# Reading an antibody interface: dTDP-4-dehydrorhamnose 3,5-epimerase

The target was a bacterial dTDP-4-dehydrorhamnose 3,5-epimerase: MIDGVLLTPLKRVYHPSGDILHAMKASSPGFHGFGEAYFSLIKKDFIKGWKRHNRLTLNLIVPVGSIRFVICDDRYKENNTPEFLDVIIDKDNYVRLTIPPGVWVCFKGLEETNLLMNIIAEEHDMAESDNIPLEAINFSF

The starting binder was an antibody Fv with heavy and light chains: VH: QVQLQQSGAELVKPGASVKLSCKASGYEGYKLEIQWVKQRPGQGLEWIGEISMDYGETNYNQKFKGKATLTVDTSSSTAYMQLSSLTSEDSAVYYCANLQPLSNYWGQGTTLTVSS VL: DVVMTQTPLSLPVSLGDQASISCRSSQSLLYAPGIYMLHWYLQKPGQSPKLLIYKASNRASGVPDRFSGSGSGTDFTLKISRVEAEDLGVYFCSQNLKNQLTFGGGTKLEIK

The site centred on target residues 124 to 133, a loop running into a strand, with Lys51, Arg52, Asn54, Arg55 and Trp104 nearby. It mixed charged side chains with nonpolar ones such as Met126 and Ile132. Numbering runs sequentially along each chain, rather than by an antibody convention, and residues labelled heavy or light belong to the binder.

All structures and binding effects here were computed, and only experiments could confirm them. Each variant was built on the running best, initially the starting design, and compared with it.

## Variant 1

Mutating heavy lysine 31 to glutamate and light methionine 37 to glutamine was predicted to diminish binding. Heavy Lys31 had only grazed target Gly49, whereas the glutamate formed a salt bridge with target Lys51. Light residue 37 traded nonpolar contact with target Ala127 for a hydrogen bond to its backbone. These contacts did not explain the loss, though stripping water from polar groups can cost more than their new bonds repay.

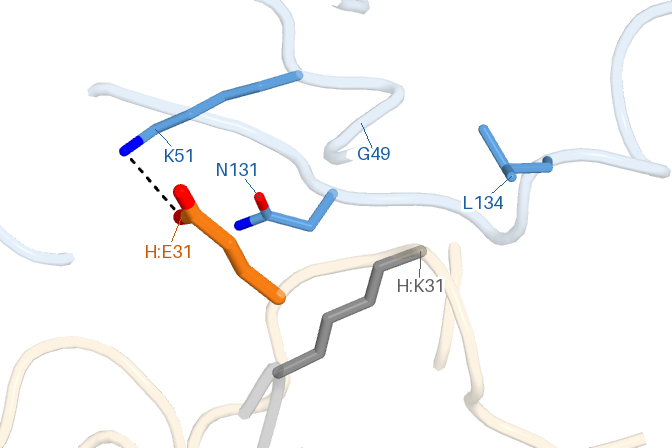
Heavy lysine 31 (gray, old) to glutamate (orange, new), near target Gly49 and Lys51 (blue). Only one of the repeated predictions is pictured each time, with dashes for its possible hydrogen bonds; the text counts only contacts that most of the models share.

## Variant 2

Heavy glutamate 33 to tyrosine with heavy tyrosine 55 to serine left predicted binding about unchanged. Heavy residue 33 exchanged contact with target Met126 for a hydrogen bond to target His124. The short heavy Ser55 lost the tyrosine's contact with that histidine and its hydrogen bond to target Glu36. Gains and losses may have cancelled, and the starting design was kept.

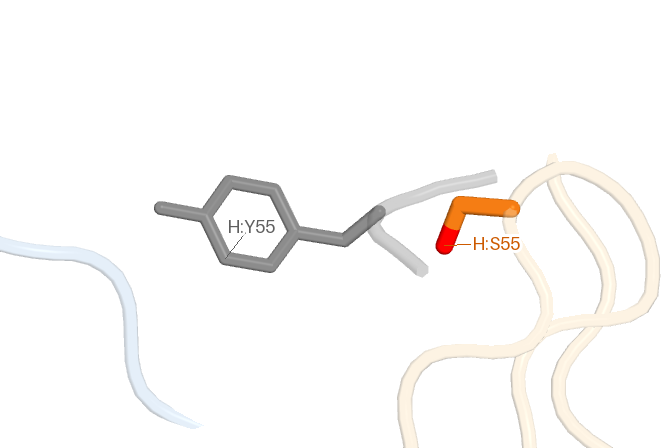
Heavy tyrosine 55 to serine, with the old binder overlaid on the new pose and no target residue near enough to draw.

## Variant 3

Heavy leucine 102 to methionine and heavy serine 103 to leucine were together predicted to be harmless, though no improvement. The methionine, also flexible and nonpolar, still lay against target Trp104 and Ile132 and added Asp130. Heavy Leu103 replaced a hydrogen bond to the backbone of target Asn131 with packing against Asn131 and Pro133. The patch seemed tolerant of such exchanges, but neither mutation was retained.

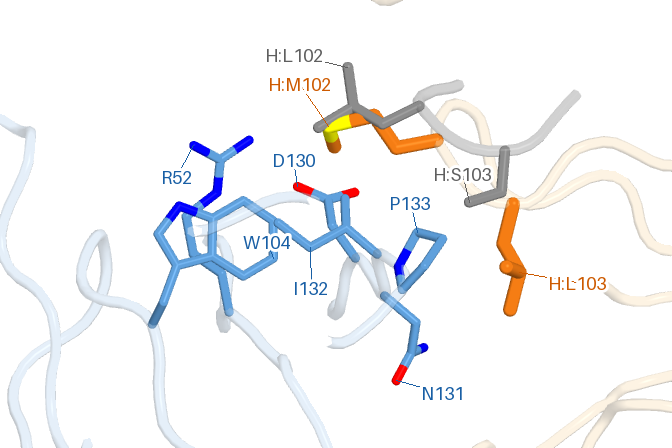
Heavy leucine 102 to methionine and serine 103 to leucine, near target Trp104, Asn131, Ile132 and Pro133.

## Variant 4

Heavy glutamate 50 to methionine plus light tyrosine 31 to arginine gave a large predicted loss. Heavy residue 50 touched target Met126 either way. Light Tyr31 had rested against target Asn54, Arg55 and Glu128. The arginine gained a salt bridge with target Asp125, but lost Asn54 and brought positive charge beside Arg55. Repulsion may have contributed, although neither mutation was tested alone.

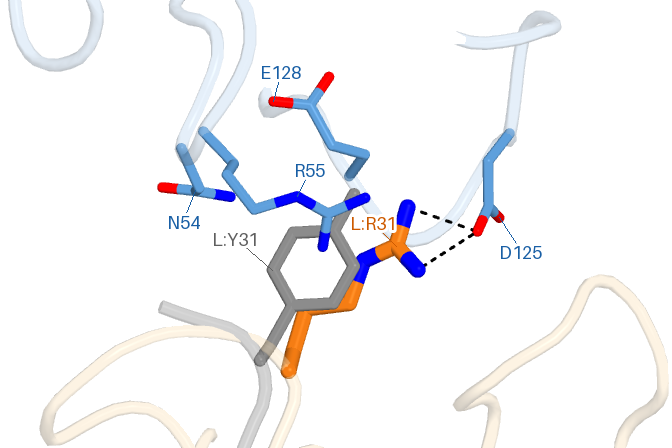
Light tyrosine 31 to arginine, among target Asn54, Arg55, Asp125 and Glu128.

## Variant 5

With heavy tyrosine 30 changed to aspartate and heavy tyrosine 55 to leucine, the design was less likely to bind, by the model. Heavy Asp30 reached target Lys48, where the tyrosine had made no lasting contact. Heavy Leu55 gave up target Glu36 and His124, and heavy Glu33 and Glu50 lost target Met126. Since variant 2 had tolerated losing heavy Tyr55, that ring alone was an uncertain explanation.

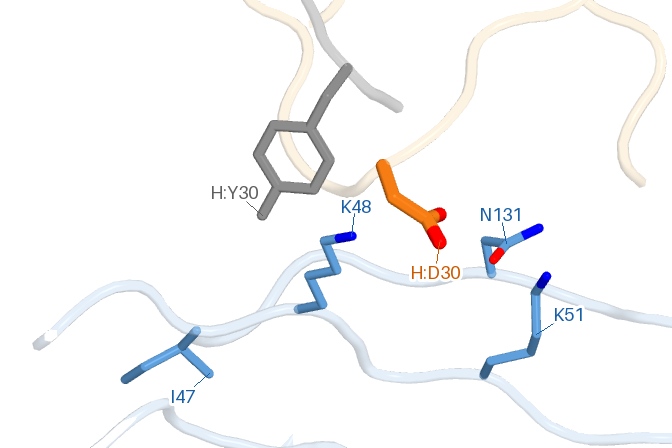
Heavy tyrosine 30 to aspartate, near target Ile47, Lys48 and Lys51.

## Variant 6

Light leucine 97 to isoleucine and light leucine 101 to isoleucine were predicted to boost binding greatly. Neither position consistently touched the target before or after, but light Tyr31 gained contact with target Asp125 and a hydrogen bond to the backbone of target Glu128. Isoleucine branches nearer the backbone than leucine, so it may have adjusted the CDR-L3 loop and its neighbours. Direct contacts could not account for the gain. Both mutations entered the running best.

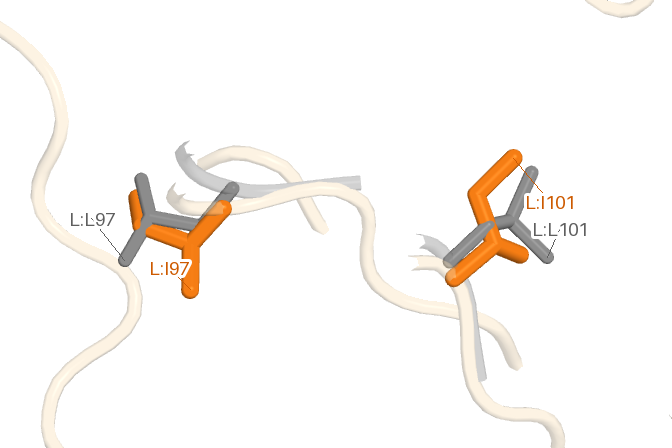
Light leucines 97 and 101 to isoleucine, with no target residue close enough to show.

## Variant 7

Heavy glutamate 50 to tyrosine with light asparagine 96 to glycine brought a predicted gain. Heavy Tyr50 kept contact with target Met126, while also lying against target His124 and hydrogen bonding to it. A ring bearing a hydroxyl plausibly suited this partly nonpolar, partly polar pair. Light residue 96 stayed marginal to the interface.

Elsewhere, hydrogen bonds formed from heavy Glu33 to target His124 and from light Tyr31 to target Glu128, while heavy Asp54 lost its salt bridge with target Lys51. Credit could not be divided between the mutations, and both were carried forward as the new running best.

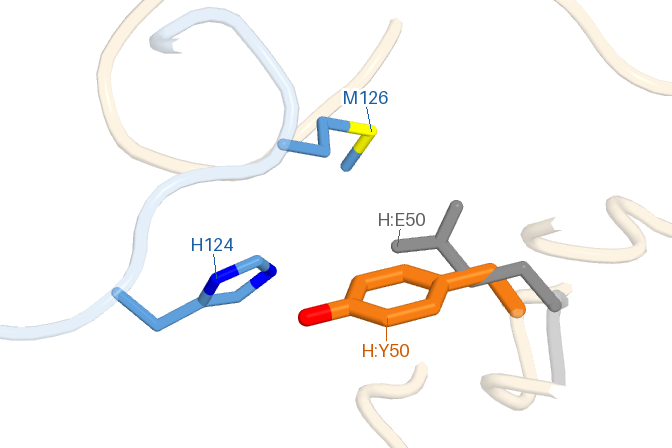
Heavy glutamate 50 to tyrosine, beside target His124 and Met126.

## Variant 8

Light isoleucine 35 to threonine and light methionine 37 to tyrosine were predicted to be very harmful. Both original side chains had touched target Asn54, and neither replacement did, though light Tyr37 still met target Ala127. Light Tyr31 also lost its hydrogen bond to target Glu128. A smaller polar group and a rigid ring perhaps fitted this surface less closely.

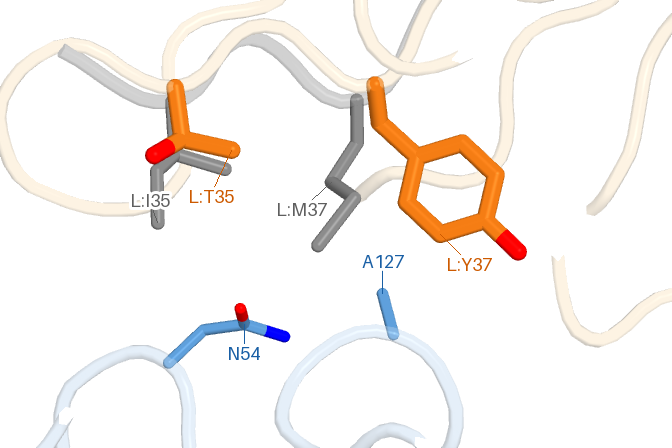
Light isoleucine 35 to threonine and methionine 37 to tyrosine, near target Asn54 and Ala127.

## Variant 9

Changing heavy proline 101 to leucine and light methionine 37 to arginine proved far inferior by the score. The proline had only brushed target Asp130, and the methionine had lain against target Asn54 and Ala127. The model could not place the variant reliably, so its contacts were unknown. A loosened CDR-H3 loop or a buried charge could each have been responsible.

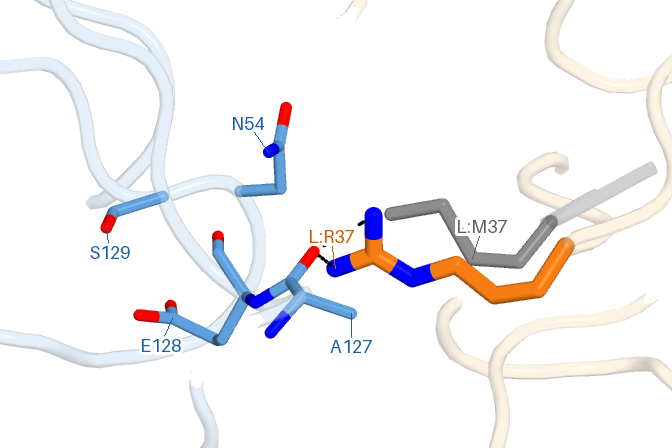
Light methionine 37 to arginine, near target Asn54, Ala127, Glu128 and Ser129.

## Variant 10

Heavy tyrosine 50 to arginine together with light asparagine 99 to leucine was predicted to diminish binding sharply. Both new side chains touched target Met126. However, heavy residue 50 lost target His124, as did heavy Glu33, and light residue 99 lost its hydrogen bonds with target Asp125 and the Met126 backbone. Packing around the methionine apparently could not replace this polar network.

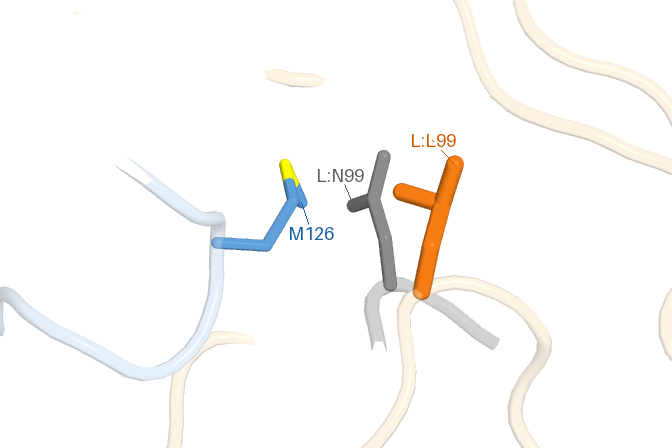
Light asparagine 99 to leucine at target Met126, with the old binder overlaid on the new pose.

## Variant 11

Light tyrosine 31 to phenylalanine and light lysine 55 to leucine made the design much less likely to bind, by the model. No dependable arrangement of the complex emerged. The mutations removed a hydroxyl that could bond to target Glu128 and an amine that had paired with target Asp130 and hydrogen bonded to Asn54. Either may have mattered, and removing the lysine's charge from beside target Arg52 evidently did not compensate.

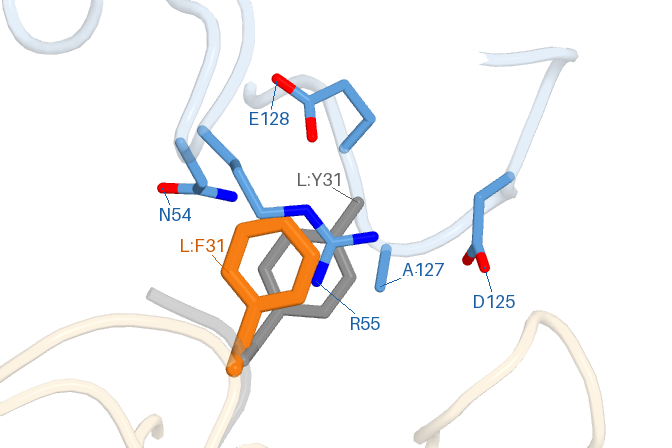
Light tyrosine 31 to phenylalanine, overlaid on the earlier design's pose near target Asn54, Arg55 and Glu128.

## Variant 12

A predicted loss followed heavy glutamine 100 to asparagine and heavy leucine 102 to proline. The glutamine had hydrogen bonded to target Asn131 and the backbone of Ser129, whereas the shorter asparagine bonded to the backbone of target Met126. The proline kept target Asp130 and Ile132 but lost Trp104. Both replacements may have lacked the necessary reach.

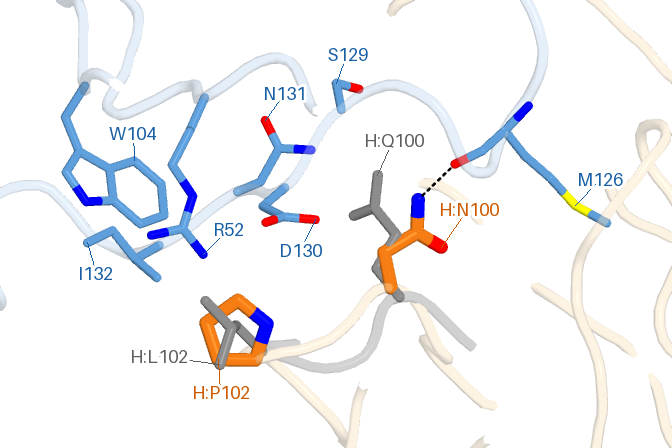
Heavy glutamine 100 to asparagine and leucine 102 to proline, near target Trp104, Met126, Ser129 and Asn131.

## Variant 13

Heavy lysine 31 to histidine with light tyrosine 31 to threonine was inferior by the score. The histidine replaced a potentially repulsive approach to target Lys51 with packing against Lys51 and Asn131. Light Thr31 made just a hydrogen bond to target Arg55, where the tyrosine had also covered Asn54, Ala127 and Glu128. That lost coverage may have outweighed any relief of charge.

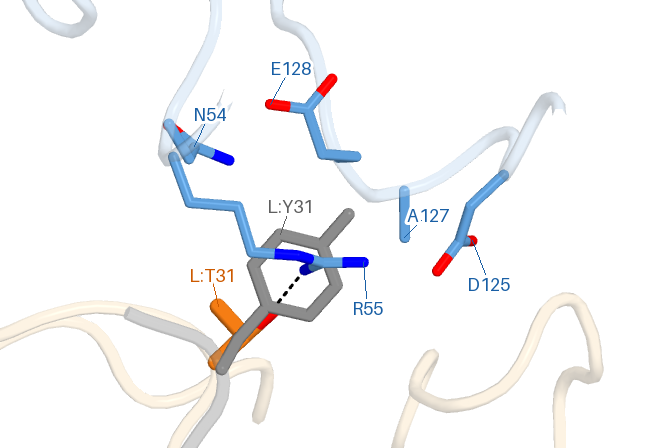
Light tyrosine 31 to threonine, near target Asn54, Arg55, Ala127 and Glu128.

## Variant 14

Heavy leucine 102 to arginine and light alanine 32 to methionine were predicted to be severely harmful. The leucine had sat against target Trp104, Asp130 and Ile132, and the alanine against target Arg55. The variant's placement was too uncertain to read. Charge on a largely nonpolar patch and crowding beside target Arg55 were both possible causes.

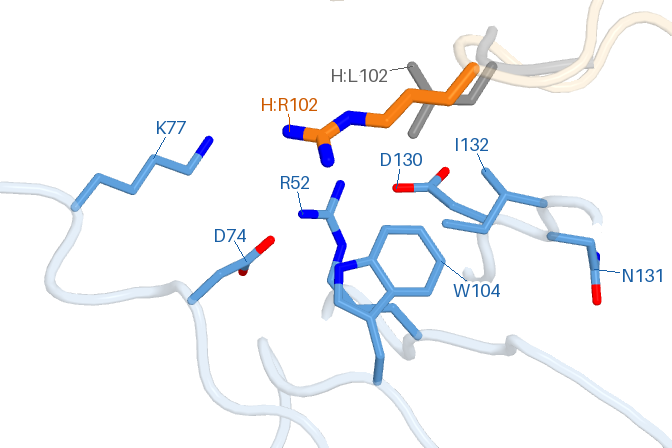
Heavy leucine 102 to arginine, near target Arg52, Trp104, Asp130 and Ile132.

## Variant 15

Heavy leucine 102 to glycine plus light tyrosine 31 to valine produced a steep predicted loss. The glycine, having no side chain, fell out of regular contact with the target, and the valine touched only target Arg55. The binder shifted, and heavy Trp47 lost target Met126. Shrinking both side chains probably left too little surface to hold the original position.

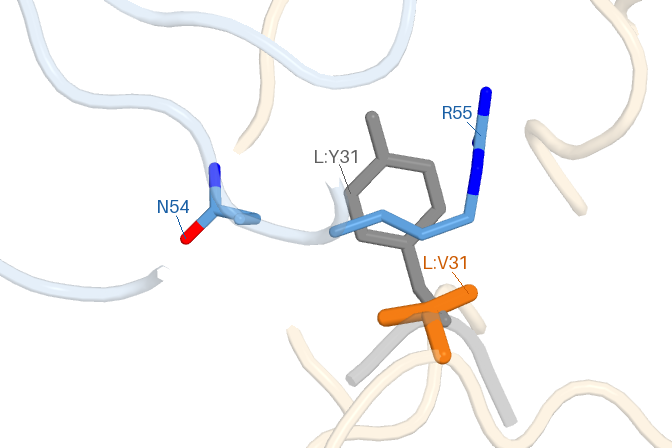
Light tyrosine 31 to valine near target Asn54 and Arg55, with the old binder overlaid on the new pose.

## Variant 16

Mutating heavy leucine 102 to phenylalanine and light tyrosine 31 to arginine was predicted to diminish binding. The phenylalanine preserved the leucine's contacts. The arginine formed salt bridges with target Glu122, Asp125 and Glu128, but again lost target Asn54 and crowded Arg55 with positive charge. Heavy Gln100 and Ser103 also lost hydrogen bonds to target Asn131. New salt bridges were thus no guarantee of a predicted gain.

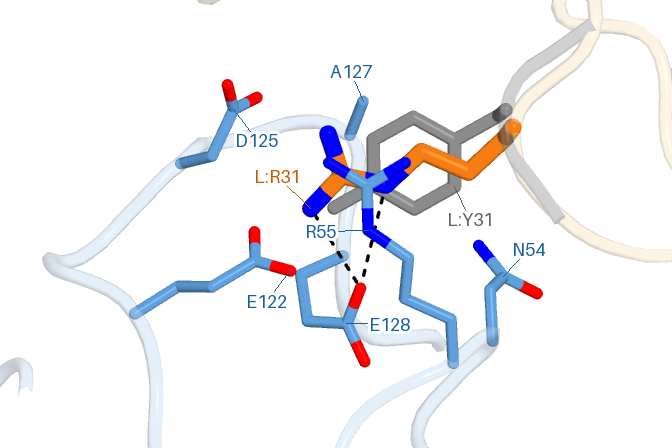
Light tyrosine 31 to arginine, among target Arg55, Glu122, Asp125 and Glu128.

## Variant 17

Heavy lysine 31 to arginine with heavy leucine 102 to proline was predicted to be harmful. Heavy residue 31 remained a positive charge near target Lys51. The proline lost target Trp104, as in variant 12, and heavy Gln100 lost its hydrogen bond to target Asn131. The repetition suggested that proline suited this position poorly, although it was never tested alone.

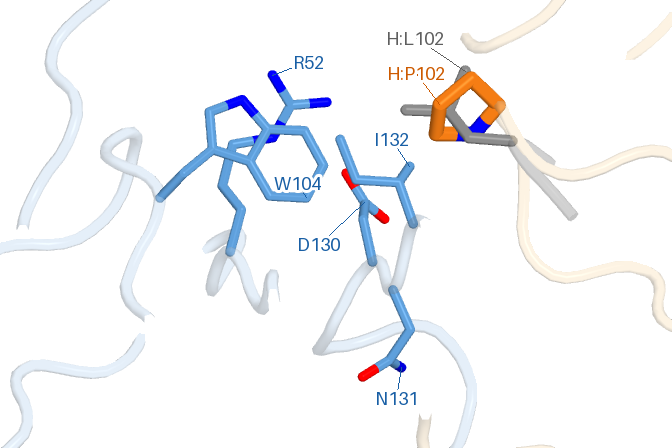
Heavy leucine 102 to proline, near target Trp104, Asp130 and Ile132.

## The overall best design

Variant 7 finished as the best design, far superior to the start by the score and with a confidently predicted interface. It carried light Ile97 and Ile101 from variant 6, plus heavy Tyr50 and light Gly96. In this model, light Ile101 also touched target Met126.

Its sequence was: VH: QVQLQQSGAELVKPGASVKLSCKASGYEGYKLEIQWVKQRPGQGLEWIGYISMDYGETNYNQKFKGKATLTVDTSSSTAYMQLSSLTSEDSAVYYCANLQPLSNYWGQGTTLTVSS VL: DVVMTQTPLSLPVSLGDQASISCRSSQSLLYAPGIYMLHWYLQKPGQSPKLLIYKASNRASGVPDRFSGSGSGTDFTLKISRVEAEDLGVYFCSQGIKNQITFGGGTKLEIK

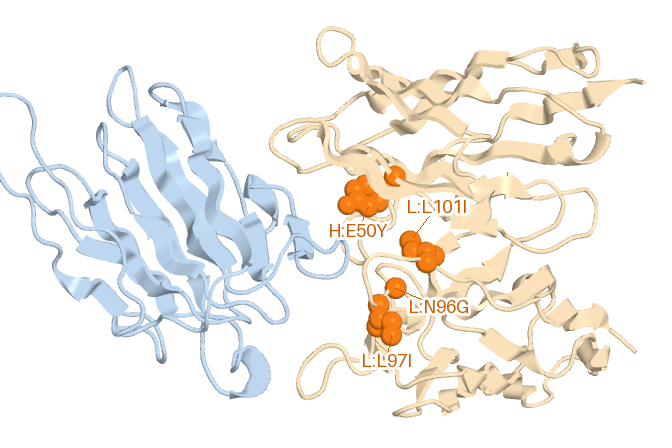
The final complex, with the target pale blue, the binder pale orange and side chains differing from the start as orange spheres.

## What the predictions favored

Because mutations came in pairs, each preference remained an inference. Around target His124 and Met126, the predictions favored a ring able to hydrogen bond at heavy 50, supported by heavy Glu33, heavy Trp47 and the amide of light Asn99. Target Trp104 and Ile132 suited a sizeable nonpolar side chain at heavy 102, leucine or perhaps methionine, with heavy Gln100 bonding to target Ser129 and Asn131 alongside.

Across target Asn54, Arg55, Ala127 and Glu128, the predictions favored tyrosine at light 31, backed by nonpolar light Ile35 and Met37, with light Lys55 pairing with target Asp130. They also favored the isoleucine pair at light 97 and 101, probably for indirect reasons.

The choices to avoid, by the model, were replacing light Tyr31 or Met37, putting proline, glycine or arginine at heavy 102, and trading close fit and established hydrogen bonds for extra charge.